Interviewer: The target is the beta subunit of archaeal prefoldin: MTEELPPQLQHQILQLQQIQQQLELLTIRRRQLEGELKETERAISELEKLEPNTVVYKFIGAILAQVNKDKLVEELKDKKETLEMQIKVVQRQEERTRSQLKELRDKIQQALAKRGSKVAG

The starting binder is a nanobody: QVQLVESGGGLVQAGGSLRLSCAASRSILSNYVVGWYRQAPGKQRELVADIDSDGNTFYADSVKGRFTIARDNAKNTAYLQMNSLKPEDTAVYYCNAIADYGASGNLWGQGTQVTVSS

Structure prediction before any mutation:
Amino acid sequence: MTEELPPQLQHQILQLQQIQQQLELLTIRRRQLEGELKETERAISELEKLEPNTVVYKFIGAILAQVNKDKLVEELKDKKETLEMQIKVVQRQEERTRSQLKELRDKIQQALAKRGSKVAG
Amino acid sequence: QVQLVESGGGLVQAGGSLRLSCAASRSILSNYVVGWYRQAPGKQRELVADIDSDGNTFYADSVKGRFTIARDNAKNTAYLQMNSLKPEDTAVYYCNAIADYGASGNLWGQGTQVTVSS
């Protein structure tokens, strides 16, 4: 921003940009968690279709290891619960960040209205 | 293996106060969202309050203004200050720590009983 605006207003505009970027990152994280949740739910569903004694395997990093099917289902259900809780946390973080963005945007608009200028969008 | 241990529960009269503590066995809480859940008999477990790794707090509507959550990462401990307690606050309170930034991890304590008498 140029020296056409007061330093305090320039600082607020930079803060607005930072909060907008922060919100974008939170949205990306939420979508990643939702994708992992869908994958986890799919895996549970497919494993529950198998006979009780079916031999199953799990990737542990680069290693493919044989595991007990029922234990794997239990682990995946725990992962599902964790993902659901993480998504709720990120959703609250998103809502808080949106509120901060709205409040700051309103303050900037009011300050610019007093000067006859508008925030470049 | 990390363990969470709650303390500070007990019996208190309505209008009283309790402070719950949640101690972690290792120095890991700085990367976790730490929270308190409660479960009354015959009800589902509900979130009471949490505090994320950046220090932002959330409170259930039923406890806003009465409860305060804080964390002390140097002591690997989180606290729930419960003021103006009501009989409706009677429950088992559980400490939870869940990984914040993409890592897996969800840790539960064993729970501590809080009973608020009229």
């Amino acid at each position: 921003m140029t020296e056409e605006l007061p330093p305090q207003l320039q600082h607020q505009i930079l803060q607005l940009q930072q909060i907008q970027q922060q919100l974008e990152l939170l949205t990306i994280r939420r979508r990643q968690l939702e994708g992992e949740l869908k994958e986890t739910e799919r895996a549970i569903s497919e494993l529950e279709k198998l006979e009780p004694n079916t031999v199953v395997y799990k990737f542990i990093g680069a290693i493919l290891a044989q595991v007990n099917k029922d234990k794997l289902v239990e682990e995946l259900k725990d992962k599902k619960e964790t993902l659901e809780m993480q998504i709720k946390v990120v959703q609250r973080q998103e809502e808080r960040t949106r509120s901060q963005l709205k409040e700051l945007r309103d303050k900037i608009q009011q300050a610019l209205a007093k000067r006859g200028s508008k925030v470049a969008g | 293996q990390v363990q969470l241990v709650e303390s500070g529960g007990g019996l208190v009269q309505a209008g009283g106060s309790l402070r719950l503590s949640c101690a972690a066995s290792r120095s890991i809480l700085s990367n976790y969202v730490v929270g308190w859940y409660r479960q009354a008999p015959g009800k589902q477990r509900e979130l009471v309050a949490d505090i994320d790794s950046d220090g932002n707090t959330f409170y259930a509507d039923s406890v806003k203004g009465r409860f305060t959550i804080a964390r002390d990462n140097a002591k690997n401990t989180a606290y729930l200050q419960m003021n103006s307690l009501k009989p409706e606050d009677t429950a088992v309170y559980y400490c939870n720590a869940i990984a914040d930034y993409g890592a897996s991890g969800n840790l539960w304590g064993q729970g501590t009983q809080v009973t608020v008498s009229s």

Where do they meet?

Designer: On a helical surface, mainly the target's Glu81 to Gln100, with Leu26 and Arg29 nearby. The binder's CDR3 and framework gather around target Met85, CDR1's Val33 rests on target Val89, and CDR2 faces target Arg92 and Arg96. Numbering is sequential along each chain, without an antibody scheme. All structures and outcomes here are computed rather than measured.

Interviewer: True or false: Asn56Tyr + Asn96His changes predicted binding very little.

Designer: False; it deteriorates sharply. The binder's Asn56, in CDR2, packs against target Arg96, while its Asn96, in CDR3, only grazes target Met85. The variant has no reliable modelled pose, and either substitution could be responsible.

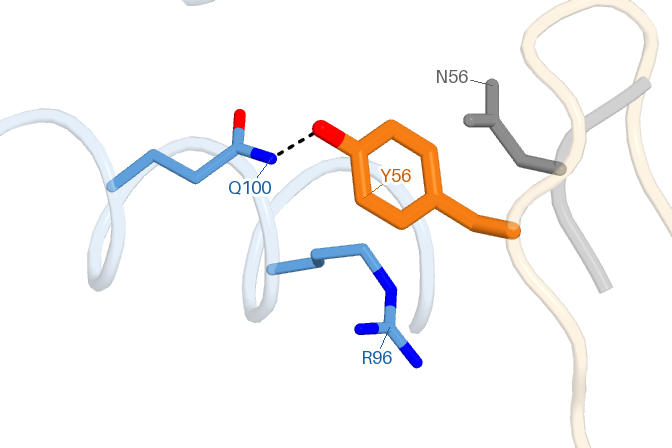
Asn56Tyr near target Arg96 and Gln100, with the old side chain gray, the new one orange and target residues blue. These views use one predicted model apiece and draw its polar contacts as dashes; a bond that most other predictions lack is treated as absent in the text.

Interviewer: In what direction, if any, would Ile98Thr move predicted binding?

Designer: Steeply downward. Ile98 in CDR3 lies against the target's Thr82, Met85 and Gln86, and with threonine no convincing pose emerges. A smaller, more polar side chain probably covers that patch poorly.

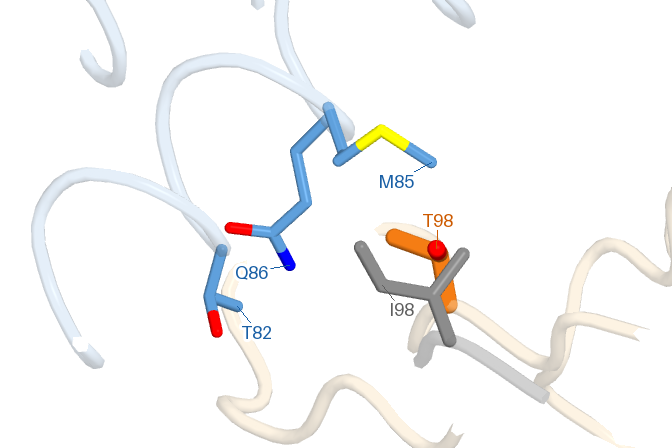
Ile98Thr with target Thr82, Met85 and Gln86.

Interviewer: Suppose the design acquires Ile98Phe instead. Which way would binding move?

Designer: Far downward, the prediction says, again without a dependable pose. Phenylalanine is hydrophobic too, so I infer that shape matters: a rigid ring may not fit where isoleucine does.

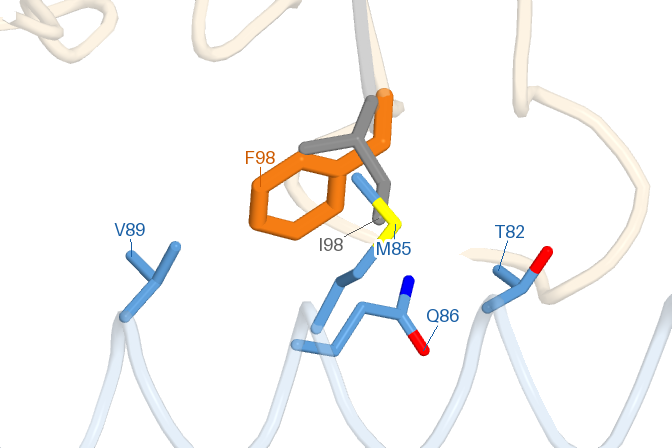
Ile98Phe laid onto the earlier design's pose, with target Thr82, Met85, Gln86 and Val89.

Interviewer: Is Phe58Tyr predicted to strengthen or weaken binding?

Designer: Neither; it stays about the same. Both rings at this CDR2 position pack against target Arg92, and the added hydroxyl finds no partner on the target. We keep phenylalanine.

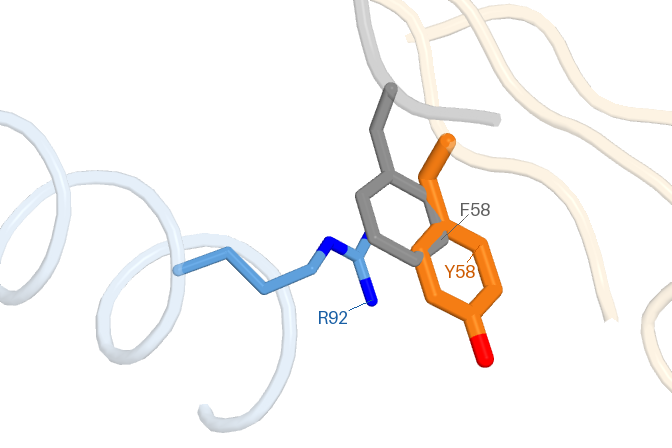
Phe58Tyr with target Arg92.

Interviewer: True or false: Phe58Trp + Gly105Leu makes little difference to predicted binding.

Designer: True. Tryptophan preserves the packing on target Arg92. Gly105 in CDR3 has no lasting target contact, and leucine there merely brushes target Thr82 and Gln86. The extra bulk seems to add little, and neither substitution is kept.

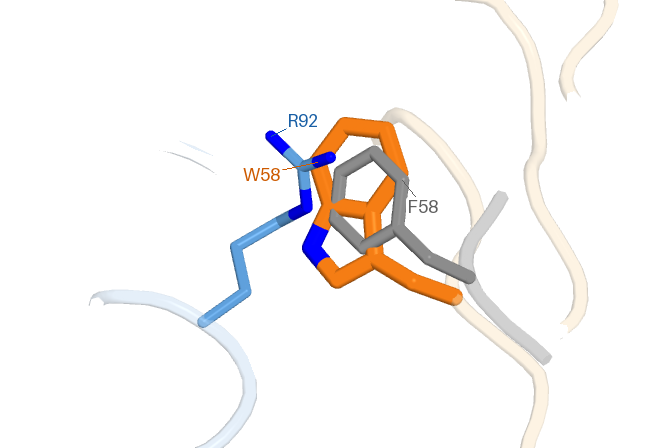
Phe58Trp with target Arg92.

Interviewer: Where would Ala99Ser + Asn106Lys, both in CDR3, take predicted binding?

Designer: Downward. Ala99 just skims target Arg29 and Gln86, whereas serine makes a backbone hydrogen bond to Gln86. Asn106 hydrogen-bonds to target Thr82 and packs on it and Met85. Lysine keeps the Thr82 contacts and adds a salt bridge and hydrogen bond to target Asp78, but leaves Met85. That lost packing may outweigh the polar gains, though the substitutions aren't separated.

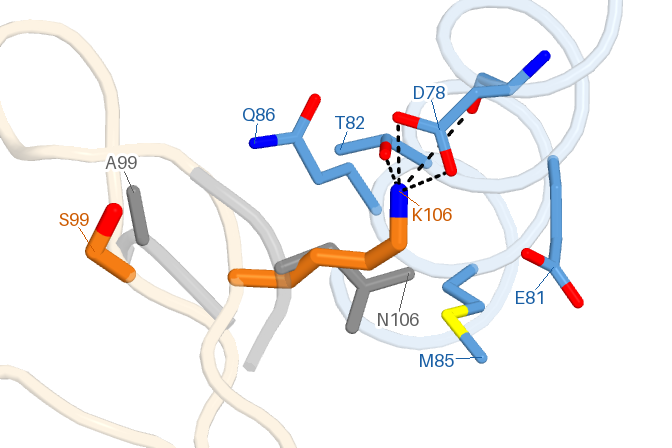
Asn106Lys and Ala99Ser with target Asp78, Glu81, Thr82, Met85 and Gln86.

Interviewer: If the design takes on Tyr101Ser + Asn106His, what happens?

Designer: Predicted binding falls. Tyr101 in CDR3 has no consistent target contact, and serine only grazes target Arg29 and Gln86. Histidine retains asparagine's contacts with target Thr82 and Met85. The contacts don't explain this loss.

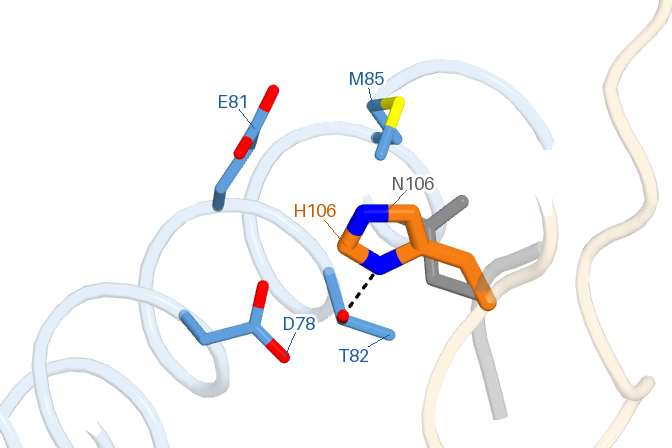
Asn106His with target Asp78, Glu81, Thr82 and Met85.

Interviewer: Is Asn56Tyr alone predicted to strengthen or weaken binding?

Designer: To strengthen it, making this the best design so far. Tyrosine still packs on target Arg96 and now hydrogen-bonds to target Gln100. A ring offers arginine a broad surface, and the longer reach probably helps. This also points to the binder's Asn96His as the trouble in the earlier pairing.

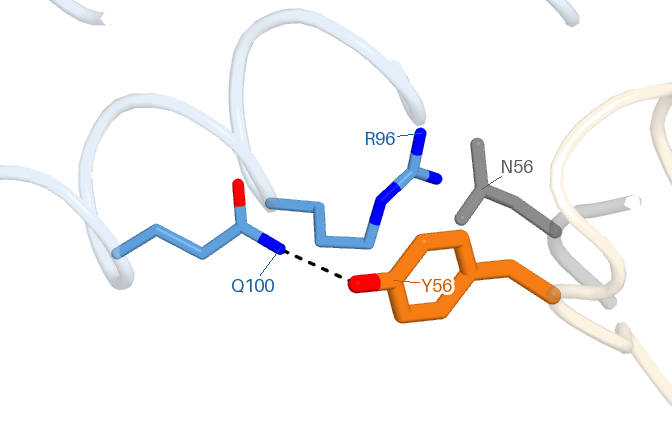
Asn56Tyr with target Arg96 and Gln100.

Interviewer: True or false: adding Phe58Arg to that design barely alters predicted binding.

Designer: False; it deteriorates greatly. A ring resting on target Arg92 gives way to a positive charge close beside it, so repulsion is the likely cause.

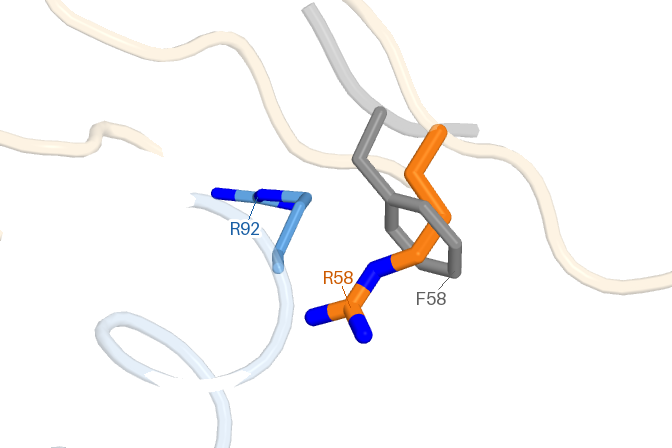
Phe58Arg with target Arg92.

Interviewer: In what direction, if any, would Tyr56Leu + Phe58Ser shift predicted binding?

Designer: A long way down, with no trustworthy pose. The pair removes the rings lying on target Arg96 and Arg92, along with the hydroxyl that reaches target Gln100. CDR2 plausibly needs that aromatic surface, but I can't apportion the loss.

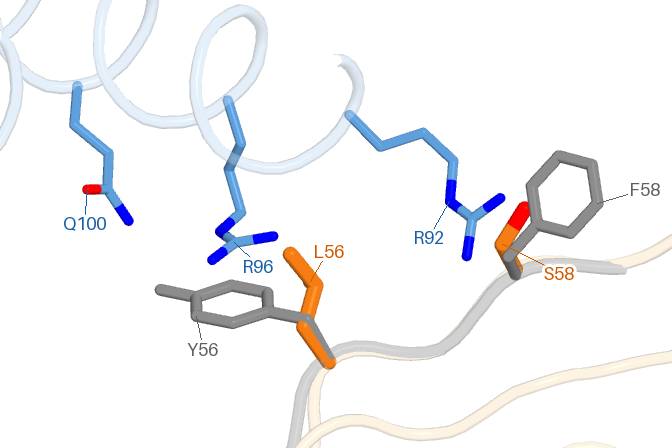
Tyr56Leu and Phe58Ser laid onto the earlier design's pose, with target Arg92, Arg96 and Gln100.

Interviewer: Imagine the best design so far acquires Phe58Glu + Tyr101Ile. Which way does binding go?

Designer: Downward, in the prediction. Glutamate still packs on target Arg92 but forms no salt bridge, despite its opposite charge. Isoleucine settles against target Leu26 and Arg29, where tyrosine has no steady hold. Losing the ring at 58 may cost more than that gains, though either substitution could contribute.

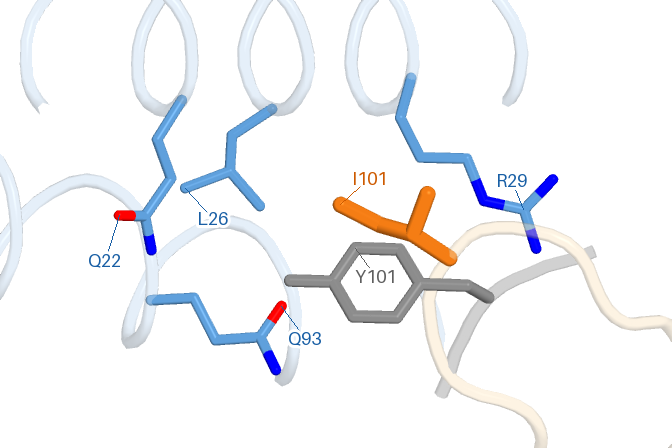
Tyr101Ile with target Gln22, Leu26, Arg29 and Gln93.

Interviewer: Is Tyr56Trp + Asp100Leu predicted to strengthen or weaken binding?

Designer: To strengthen it, and both are carried forward. Tryptophan stays on target Arg96 but loses the hydrogen bond to target Gln100. In CDR3, the binder's Asp100 hydrogen-bonds to target Gln93; leucine instead packs on target Gln86, Val89 and Val90 and makes a backbone hydrogen bond to target Arg29. The binder's Ala99 also gains a backbone hydrogen bond to Gln86. Covering the valines with a hydrophobic side chain is a plausible benefit, but the credit belongs to the pair.

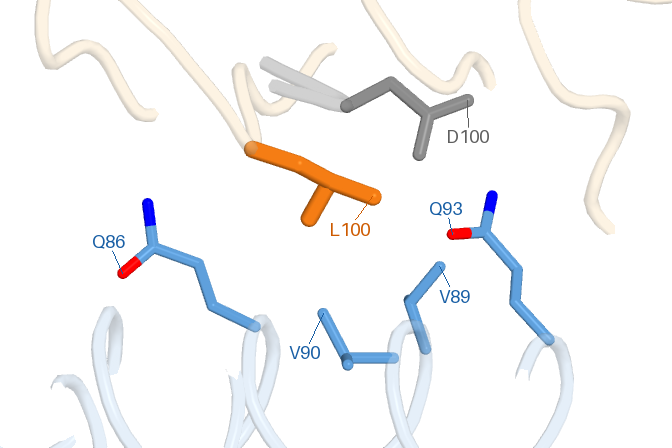
Asp100Leu with target Gln86, Val89, Val90 and Gln93.

Interviewer: True or false: Trp56Ser + Asn106Asp leaves predicted binding almost unchanged.

Designer: False; it drops heavily, and the pose becomes uncertain. Serine takes the ring away from target Arg96. Aspartate puts a negative charge where asparagine meets target Thr82 and Met85, near the acidic Asp78 and Glu81. Either could hurt.

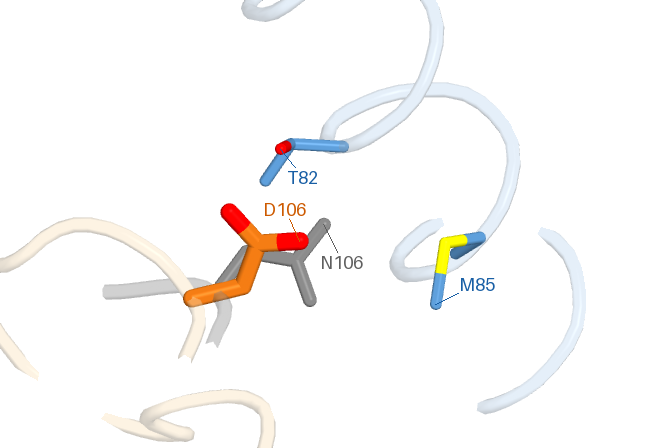
Asn106Asp laid onto the earlier design's pose, with target Thr82 and Met85.

Interviewer: Which way, if any, would Asp50Gly + Tyr101Ser move predicted binding?

Designer: Sharply downward, with no well-defined pose. Asp50 in CDR2 forms a salt bridge with target Arg92, and in the best design so far Tyr101 packs on target Arg29. Glycine cannot make that bridge and serine offers little surface, so both losses may matter.

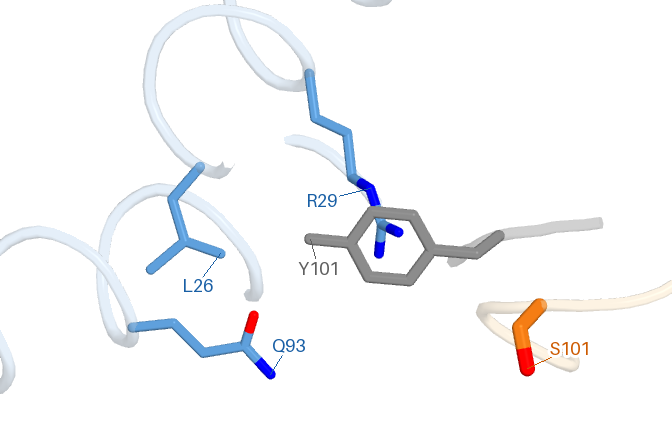
Tyr101Ser with target Leu26, Arg29 and Gln93.

Interviewer: And if the best design so far acquires Ile98Leu + Gly102Arg?

Designer: Predicted binding rises, and we keep both. Leucine packs on target Met85 and Gln86, as isoleucine does, preserving the aliphatic bulk that threonine and phenylalanine change. Gly102 in CDR3 has no stable target contact, while arginine makes a backbone hydrogen bond to Gln86. Replacing a flexible glycine may steady the loop, but neither substitution is assessed alone.

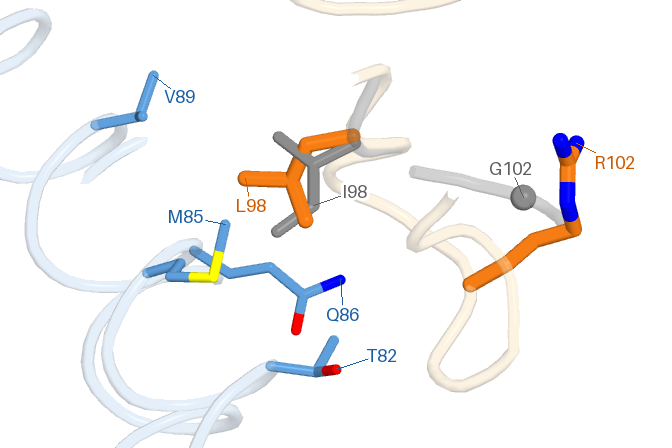
Ile98Leu and Gly102Arg with target Thr82, Met85, Gln86 and Val89.

Interviewer: Is Asp50Lys predicted to strengthen or weaken binding?

Designer: To weaken it severely, leaving no credible pose. It swaps the salt-bridge partner of target Arg92 for a positive charge. Together with the glycine variant, this suggests that the acid matters.

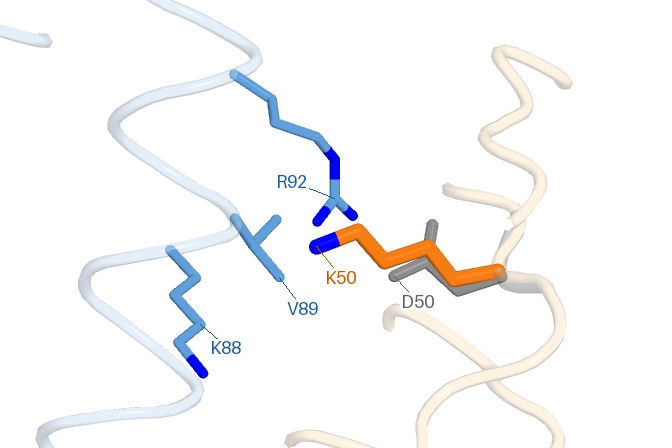
Asp50Lys laid onto the earlier design's pose, with target Lys88, Val89 and Arg92.

Interviewer: Which design comes out best overall?

Designer: The one carrying Asn56Trp + Ile98Leu + Asp100Leu + Gly102Arg. It has a confidently modelled interface and far better predicted binding than the start. Its sequence is: QVQLVESGGGLVQAGGSLRLSCAASRSILSNYVVGWYRQAPGKQRELVADIDSDGWTFYADSVKGRFTIARDNAKNTAYLQMNSLKPEDTAVYYCNALALYRASGNLWGQGTQVTVSS

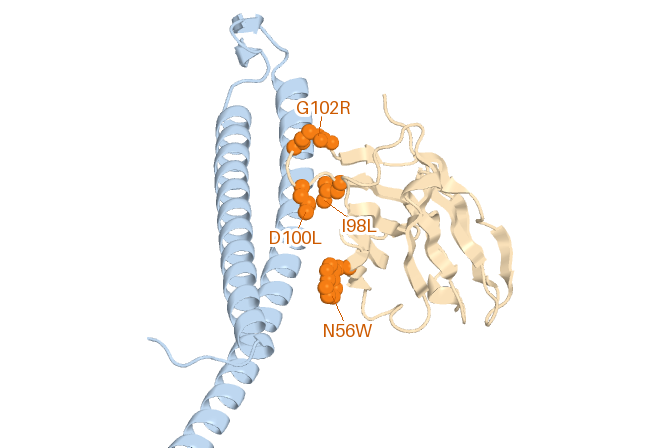
The whole final complex, with the target pale blue, the binder pale orange and side chains that differ from the start as orange spheres.

Interviewer: So what does this target want from a binder?

Designer: In CDR2, the predictions favor aromatic rings at 56 and 58 against target Arg96 and Arg92, with Asp50 pairing with Arg92 and Asp52 hydrogen-bonding to target Gln93. In CDR3, they favor a branched aliphatic residue at 98 on target Met85 and Gln86. The best design adds leucine at 100 over target Val89 and Val90, Tyr101 on target Arg29, and backbone hydrogen bonds from Ala99 and Arg102 to Gln86, while keeping neutral Asn106 on target Thr82 and Met85.

The binder's Val33 on Val89, Tyr37 and Trp108 on Met85, and Arg45 paired with target Glu81 persist from start to finish, though none is varied. The predictions argue against positive charge at binder positions 50 and 58, threonine or phenylalanine at 98, and probably histidine at 96. Removing the CDR2 rings or replacing Asn106 also looks risky, although that evidence comes only from paired substitutions.